The target is a bacterial DUF3781 domain-containing protein.

Target sequence: MEHLLKAIIMERLCYTQLVYDRINRKLGLHLSPQEIESFVSDIIKCTDEAHILKKGKNYYISNGTVHIRITINSATYRVITVDKI

Starting nanobody (VHH), numbered sequentially along the chain: QVQLQESGGGLVAAGGSLRLSCAASGNLASFLVVGWYRQAPGKERELVASILIGGTTSYADSVKGRFTISRDNAKNTVYLAMASLKPEDTAVYYCAAAEIRRGIGSLSSPDSYDYWGQGTQVTVSS

Co-folded model of the target and the binder:
């Protein structure tokens, strides 16, 4: 059964200028904003919907293959941060 | 420790097709990006195509519409399908991969890639 949540997240993802700098700093990368958006979108795309948890005001999208968790506001779909896991 | 092995190169007439394969010894699904580079005699190594972890692809202008990069995570392999080959495509083709690590810059820069294959020769005759 296909789930609508991942499709909604992919459609509505948005970014602030500060989050690009935060993601680069948190992961030690030097990617352009476009590269970061592709990177984040691709990780979400290849993450099983079962690993998307709504907790409080956020979705936590955990991909154990690349050891990355993406945190997204569940009301605005703004990317808040990423973390190594 | 990741090892990459290219195969599928050879001699082909202009207008022909080849499919290159890059087999990985590690978990291909864990790479941020896999790219195909080529180096013709006397020229610098250039990015031909790349594929990100979730399938987003990018191509050099010189190969757009003729080459297709794809990945098969079950077979731990990335492919470069080359069609409408021209003598100018003659080069050694290298597979390269990067995991997420500190210091990765532009994904088009060869310095961002830590793992390289030994290369496979593609020769396109006129």
């Amino acid at each position: 059964m296909e789930h609508l949540l991942k499709a909604i997240i992919m459609e509505r993802l948005c970014y602030t200028q500060l989050v690009y700098d935060r993601i680069n700093r948190k992961l030690g990368l030097h990617l352009s904003p476009q590269e970061i958006e592709s990177f984040v979108s691709d990780i979400i795309k290849c993450t099983d919907e079962a690993h998307i948890l709504k907790k409080g005001k956020n979705y936590y999208i955990s991909n154990g293959t690349v050891h990355i968790r993406i945190t997204i506001n569940s009301a605005t779909y703004r990317v808040i941060t990423v973390d190594k896991i | 420790q990741v090892q990459l092995q290219e195969s599928g190169g050879g001699l082909v007439a202009a207008g022909g097709s080849l499919r290159l394969s890059c087999a990985a010894s590690g978990n291909l699904a864990s790479f941020l990006v896999v790219g195909w580079y080529r180096q013709a005699p006397g020229k610098e190594r250039e990015l031909v195509a790349s594929i990100l972890i979730g399938g987003t692809t990018s191509y050099a202008d010189s190969v757009k519409g003729r080459f297709t990069i794809s990945r098969d995570n079950a077979k731990n392999t990335v492919y470069l399908a080359m069609a409408s080959l021209k003598p100018e495509d003659t080069a050694v083709y290298y597979c390269a991969a990067a995991e997420i690590r500190r210091g990765i810059g532009s994904l088009s820069s060869p310095d961002s890639y830590d793992y390289w294959g030994q290369g496979t020769q593609v020769t396109v005759s006129s």

All structures and binding effects described here are predicted by a model and should not be taken as experimental results.

## Round 1: L107->R

The CDR3 mutation L107->R is predicted to destabilize the complex severely. In the starting design, which serves as the reference, binder L107 lies against target L31 and E35, and its backbone hydrogen-bonds to E35. The variant cannot be placed reliably. Arginine could in principle pair with E35, but losing a nonpolar partner for L31 may matter more.

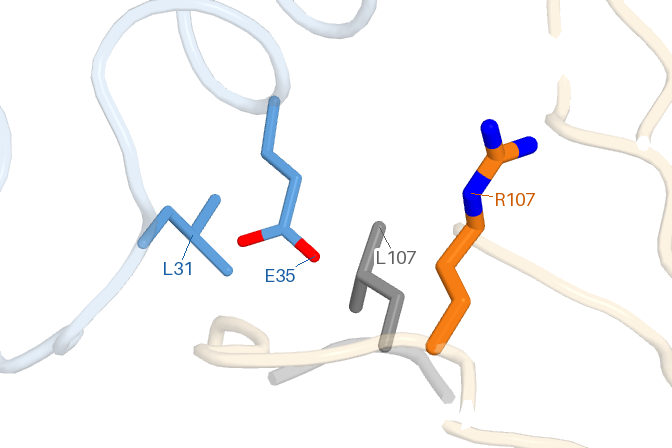
L107->R overlaid on the reference pose, with the old side chain in gray, the new one in orange and target L31 and E35 in blue. Throughout, dashed lines are the polar contacts of just the one model drawn; the discussion ignores those that don't recur across predictions.

## Round 2: I104->N

I104->N, also in CDR3, gives a large predicted loss. Binder I104 touches target L29 and shares a backbone-to-backbone hydrogen bond with target H30. The mutant's pose is uncertain. Asparagine retains the backbone groups needed for that bond, so the likelier problem is a polar amide replacing hydrocarbon next to L29.

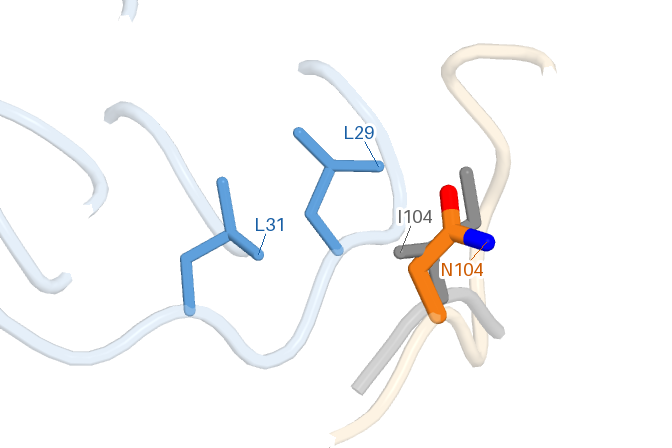
I104->N overlaid on the reference pose, near target L29 and L31.

## Round 3: L52->E

In CDR2, L52->E is expected to hurt badly. Binder L52 rests on a target helix at S38 and D42, and no dependable pose emerges with glutamate. A carboxylate here would plausibly repel D42 and be costly to shield from water.

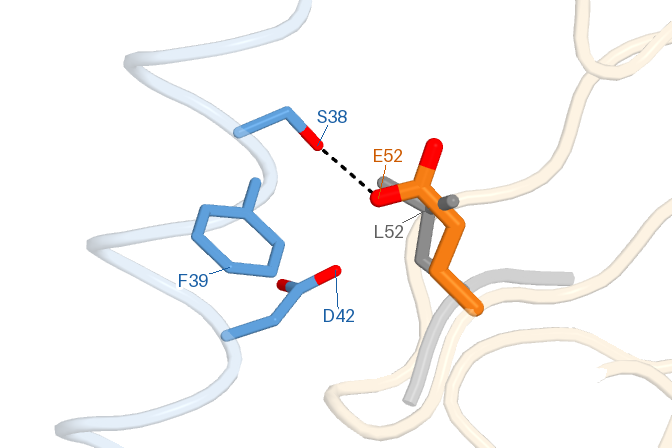
L52->E with target S38, F39 and D42.

## Round 4: G54->E

The CDR2 variant G54->E is far inferior by the score. The backbone of binder G54 hydrogen-bonds to target D42 and K45, whereas the variant's contacts cannot be assigned with confidence. Glycine allows a close approach and unusual backbone angles, and glutamate may compromise either while adding negative charge near D42.

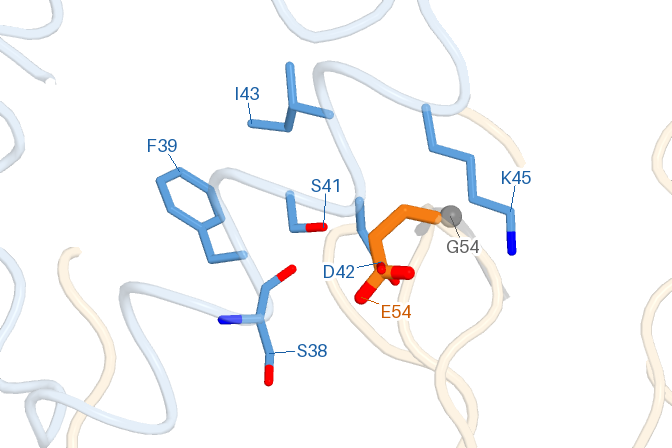
G54->E overlaid on the reference pose, beside the target stretch that includes D42 and K45.

## Round 5: L52->Y

A large predicted loss follows from L52->Y. The leucine's contacts with target S38 and D42 give way to an unresolved binding mode. Tyrosine is uncharged, so repulsion cannot be the cause this time, and its long, rigid ring may not fit against the helix.

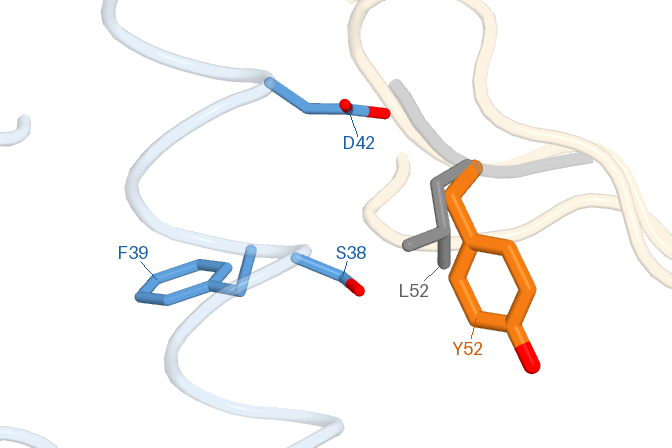
L52->Y overlaid on the reference pose, facing target S38, F39 and D42.

## Round 6: T56->S

T56->S in CDR2 is expected to hurt. Binder T56 hydrogen-bonds to target D42 through both its backbone and its side chain. Serine preserves the hydroxyl, yet the model no longer settles on a pose. The threonine methyl group may help hold that hydroxyl in the orientation D42 requires.

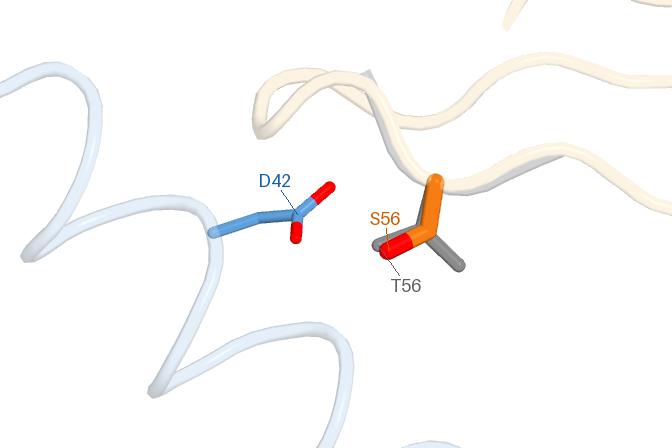
T56->S overlaid on the reference pose, next to target D42.

## Round 7: G54->L

G54->L is predicted to destabilize the complex strongly. The backbone bonds from binder G54 to target D42 and K45 cannot be confirmed in the variant, whose placement is unreliable. Since a nonpolar residue fares as poorly as an acidic one, the position probably needs glycine's small size or conformational freedom.

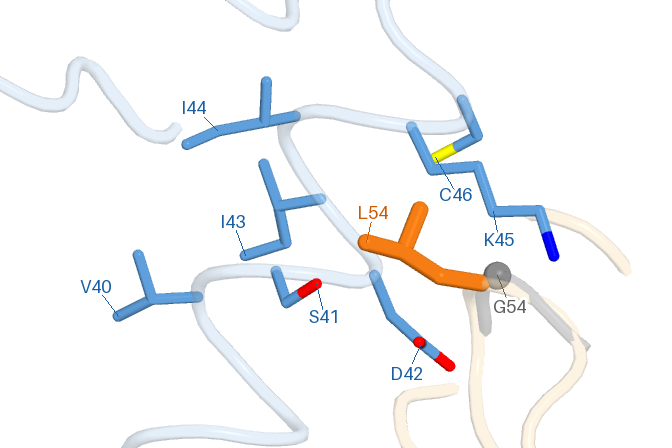
G54->L overlaid on the reference pose, along target residues V40 to C46.

## Round 8: L52->N

With L52->N, the design is much inferior by the score. Asparagine is close to leucine in size and could hydrogen-bond to target S38 or D42, but it yields no credible pose. This suggests that binder L52 supplies useful nonpolar surface, even though the residues it touches are polar.

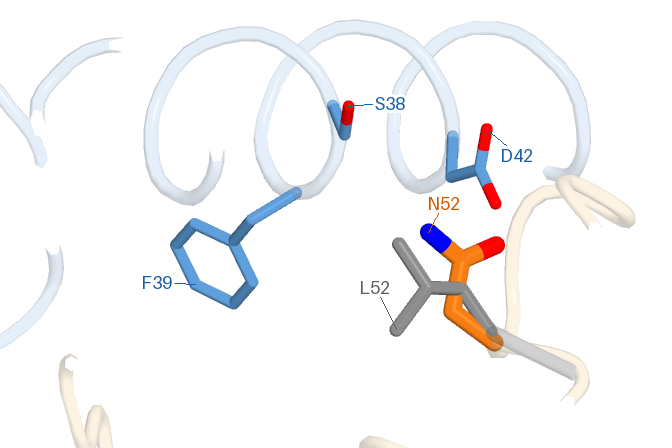
L52->N overlaid on the reference pose, with target S38, F39 and D42.

## Round 9: I53->M

The CDR2 mutation I53->M produces a predicted loss. Binder I53 nestles against target D42, C46 and V66. Methionine keeps the V66 contact and reaches target I43, but gives up D42 and C46. Its flexible, unbranched chain appears to be a poorer match for the site than the compact isoleucine.

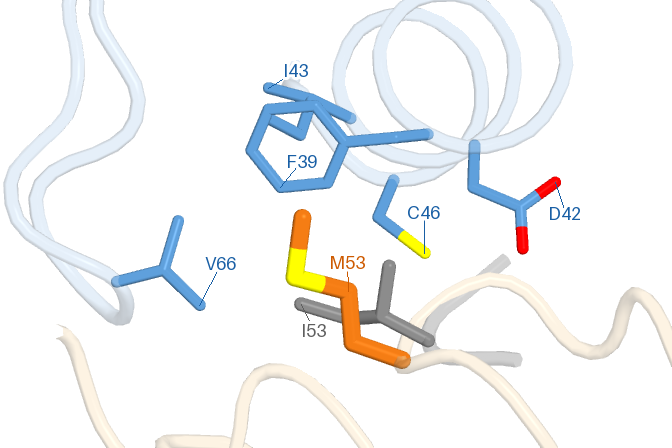
I53->M among target F39, D42, I43, C46 and V66.

## Round 10: I53->L

I53->L is expected to hurt considerably. Where isoleucine meets target D42, C46 and V66, leucine leaves the complex without a well-defined arrangement. The two residues are isomers of similar hydrophobicity, so shape is the likely difference: isoleucine branches at the beta carbon, and leucine one carbon farther out.

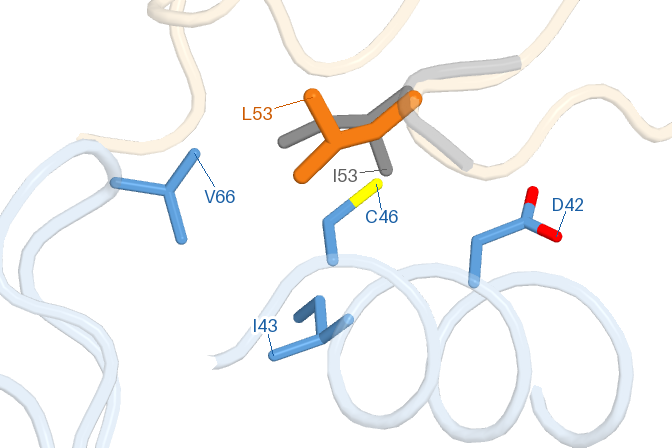
I53->L with target D42, I43, C46 and V66.

## Round 11: L52->F

L52->F brings a large predicted loss. The contacts of binder L52 with target S38 and D42 have no trustworthy counterpart in the variant. Phenylalanine lacks the tyrosine hydroxyl and is still poorly tolerated, which points to ring bulk as a problem. Taken together, the substitutions here suggest a need for both nonpolar character and moderate size.

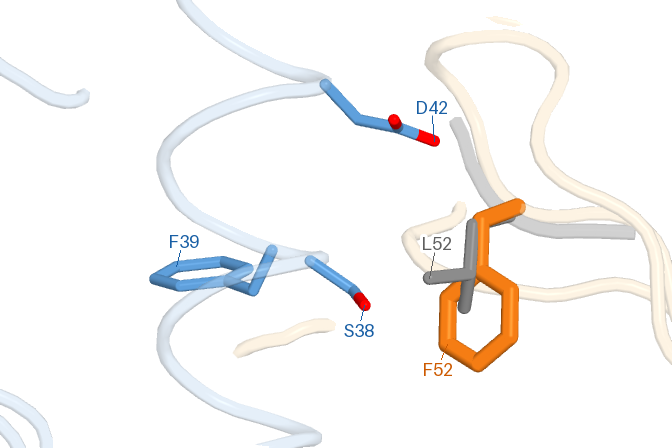
L52->F overlaid on the reference pose, against target S38, F39 and D42.

## Round 12: L107->I

The L107->I variant is inferior by the score. Its pose is too uncertain to show whether the packing on target L31 and E35, or the backbone bond to E35, survives. Hydrophobicity alone is evidently insufficient, and a branch close to the backbone may crowd this part of CDR3.

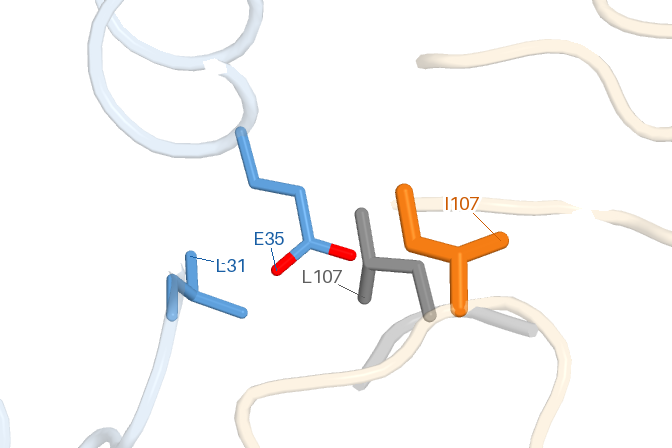
L107->I overlaid on the reference pose, near target L31 and E35.

## Round 13: I100->L

I100->L in CDR3 is predicted to stabilize the complex substantially. Binder I100 contacts target F39 and I68, while L100 keeps F39 and exchanges I68 for target L29. Moving the branch outward probably seats the side chain better in this hydrophobic patch. The mutation is carried forward, and this variant becomes the reference.

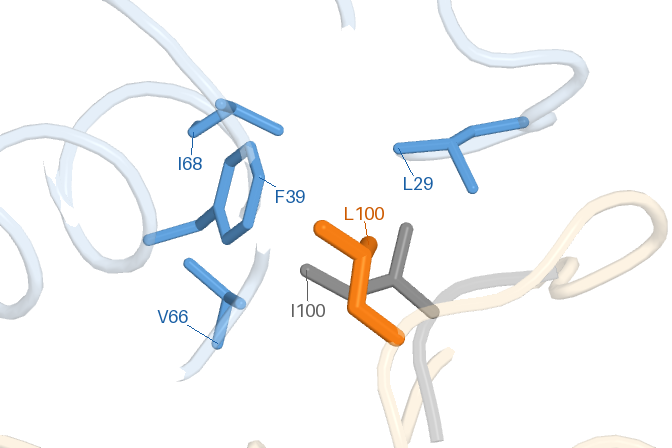
I100->L with target L29, F39, V66 and I68.

## Round 14: L107->F

L107->F is expected to help. Like leucine, binder F107 sits against target L31 and E35 and keeps the backbone hydrogen bond to E35. The partners are unchanged, so they do not explain the gain by themselves, although a broad nonpolar ring may cover them more fully. The reference now carries both L100 and F107.

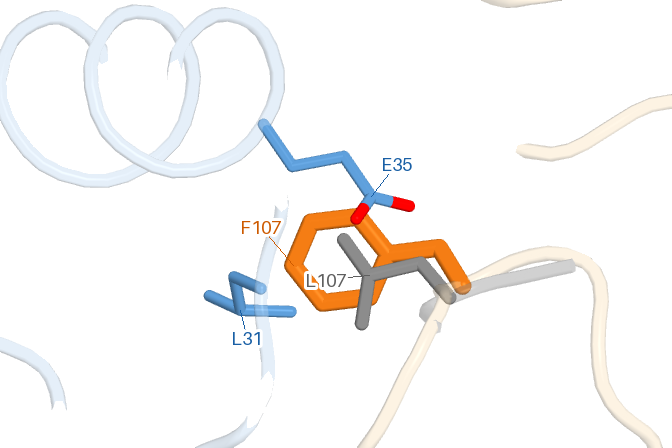
L107->F beside target L31 and E35.

## Round 15: F107->Y

Relative to the new reference, F107->Y shows a large predicted loss. Binder Y107 still touches target L31 but loses both the packing and the backbone bond with E35. Binder L100 picks up a contact with target I68, which does not make up the difference. The added hydroxyl may be hard to accommodate, shifting the residue away from E35.

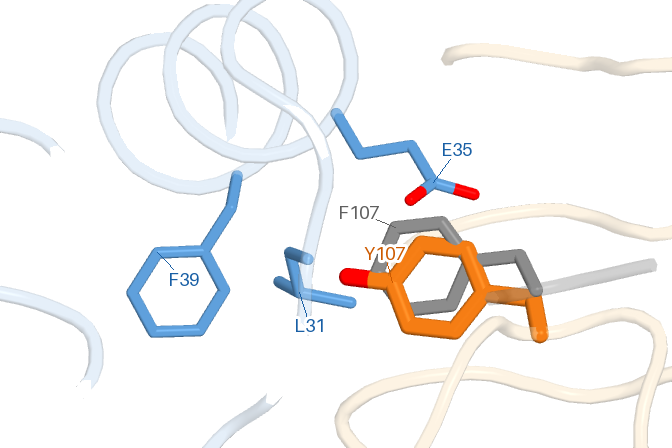
F107->Y with target L31, E35 and F39.

## Round 16: F107->H

F107->H is predicted to destabilize the complex greatly. Phenylalanine engages target L31 and E35, but the smaller, more polar histidine ring gives no reliable pose. Along with arginine and tyrosine, this result suggests that the position disfavors polar side-chain groups, despite the acidic neighbor.

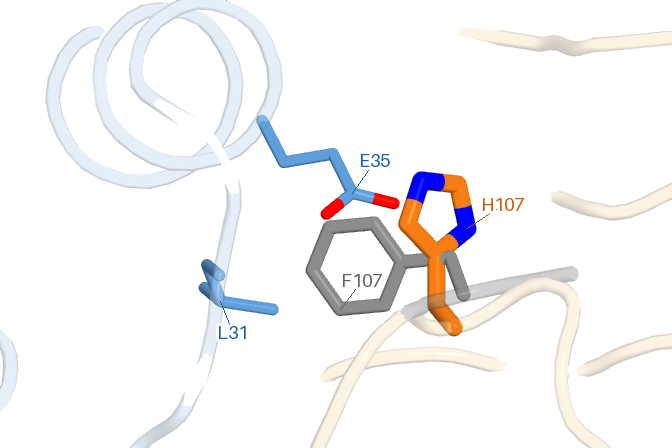
F107->H near target L31 and E35.

## Round 17: G55->R

The CDR2 mutation G55->R leaves the score essentially unchanged. Binder R55 keeps the backbone hydrogen bond to target D42 and adds no side-chain contact. Nearby, binder I53 trades its packing on target D42 and C46 for a backbone bond to D42 and a contact with target T65, and binder T56 gains packing on D42. These shifts may offset one another. The reference retains G55.

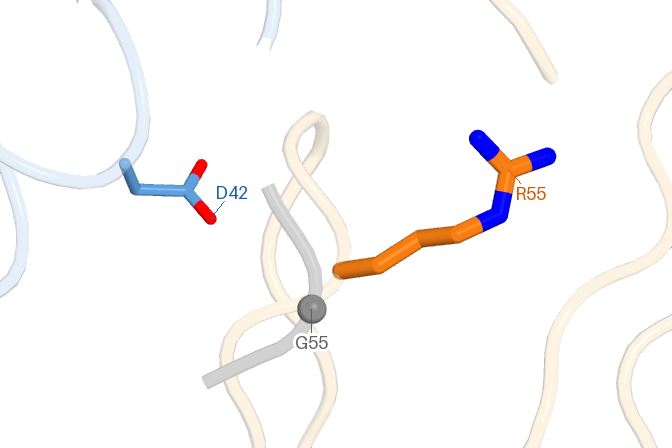
G55->R next to target D42.

## Round 18: I53->T

I53->T is expected to hurt. In the current reference, binder I53 lies against target D42 and C46, whereas T53 makes a backbone bond to D42 and touches target V66. Binder T56 gains packing on D42, and binder L100 moves from target F39 to I68. Threonine preserves beta branching but is smaller and more polar, so the site probably needs isoleucine's nonpolar bulk as well as its shape.

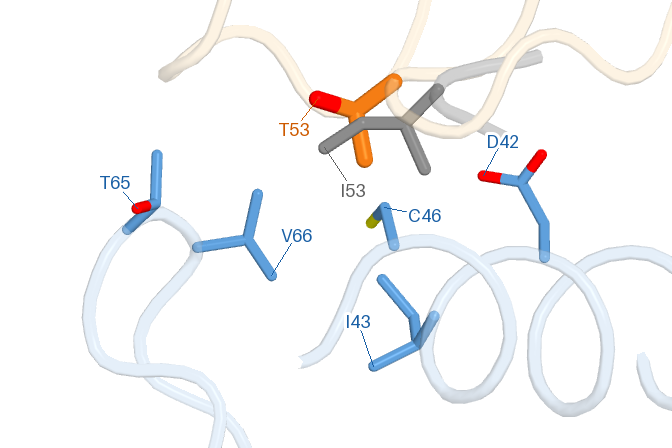
I53->T with target D42, I43, C46, T65 and V66.

## What the target favors

The best design is the round 14 reference, which combines I100->L and L107->F. It is far superior to the start by the score, and its interface is predicted with confidence.

Final sequence: QVQLQESGGGLVAAGGSLRLSCAASGNLASFLVVGWYRQAPGKERELVASILIGGTTSYADSVKGRFTISRDNAKNTVYLAMASLKPEDTAVYYCAAAELRRGIGSFSSPDSYDYWGQGTQVTVSS

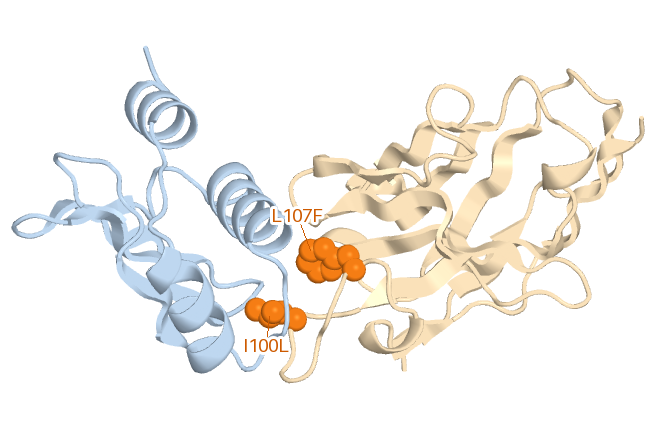
The final complex, with the target in pale blue, the binder in pale orange and the side chains that differ from the start as orange spheres.

In this model, binder CDR2 gathers around target D42, which hydrogen-bonds to the backbone of G54, G55 and T56 and to the T56 side chain. The predictions favor keeping glycine at 54 and threonine at 56, while position 55 tolerates arginine without benefit. They also favor leucine at 52, against target S38 and D42, and isoleucine at 53, against target D42 and C46.

In CDR3, the predictions favor leucine at 100, which touches target L29 and joins binder L32 of CDR1 on target F39. Phenylalanine is preferred at 107, against target L31 and E35. Binder G103 and I104 pair with the backbone of target G28 and H30, and isoleucine is favored over asparagine at 104. Binder R102 also rests on target L27 and G28, and binder S106 hydrogen-bonds to target E35, although neither position was varied.

Overall, the models favor closely fitted nonpolar side chains around a set of mostly backbone hydrogen bonds. They argue against polar or charged replacements at binder positions 52, 53, 104 and 107, aromatic rings at 52, and bulky side chains at 54. Leucine and isoleucine should not be treated as interchangeable, since the predictions prefer isoleucine at 53 but leucine over isoleucine at 100 and 107.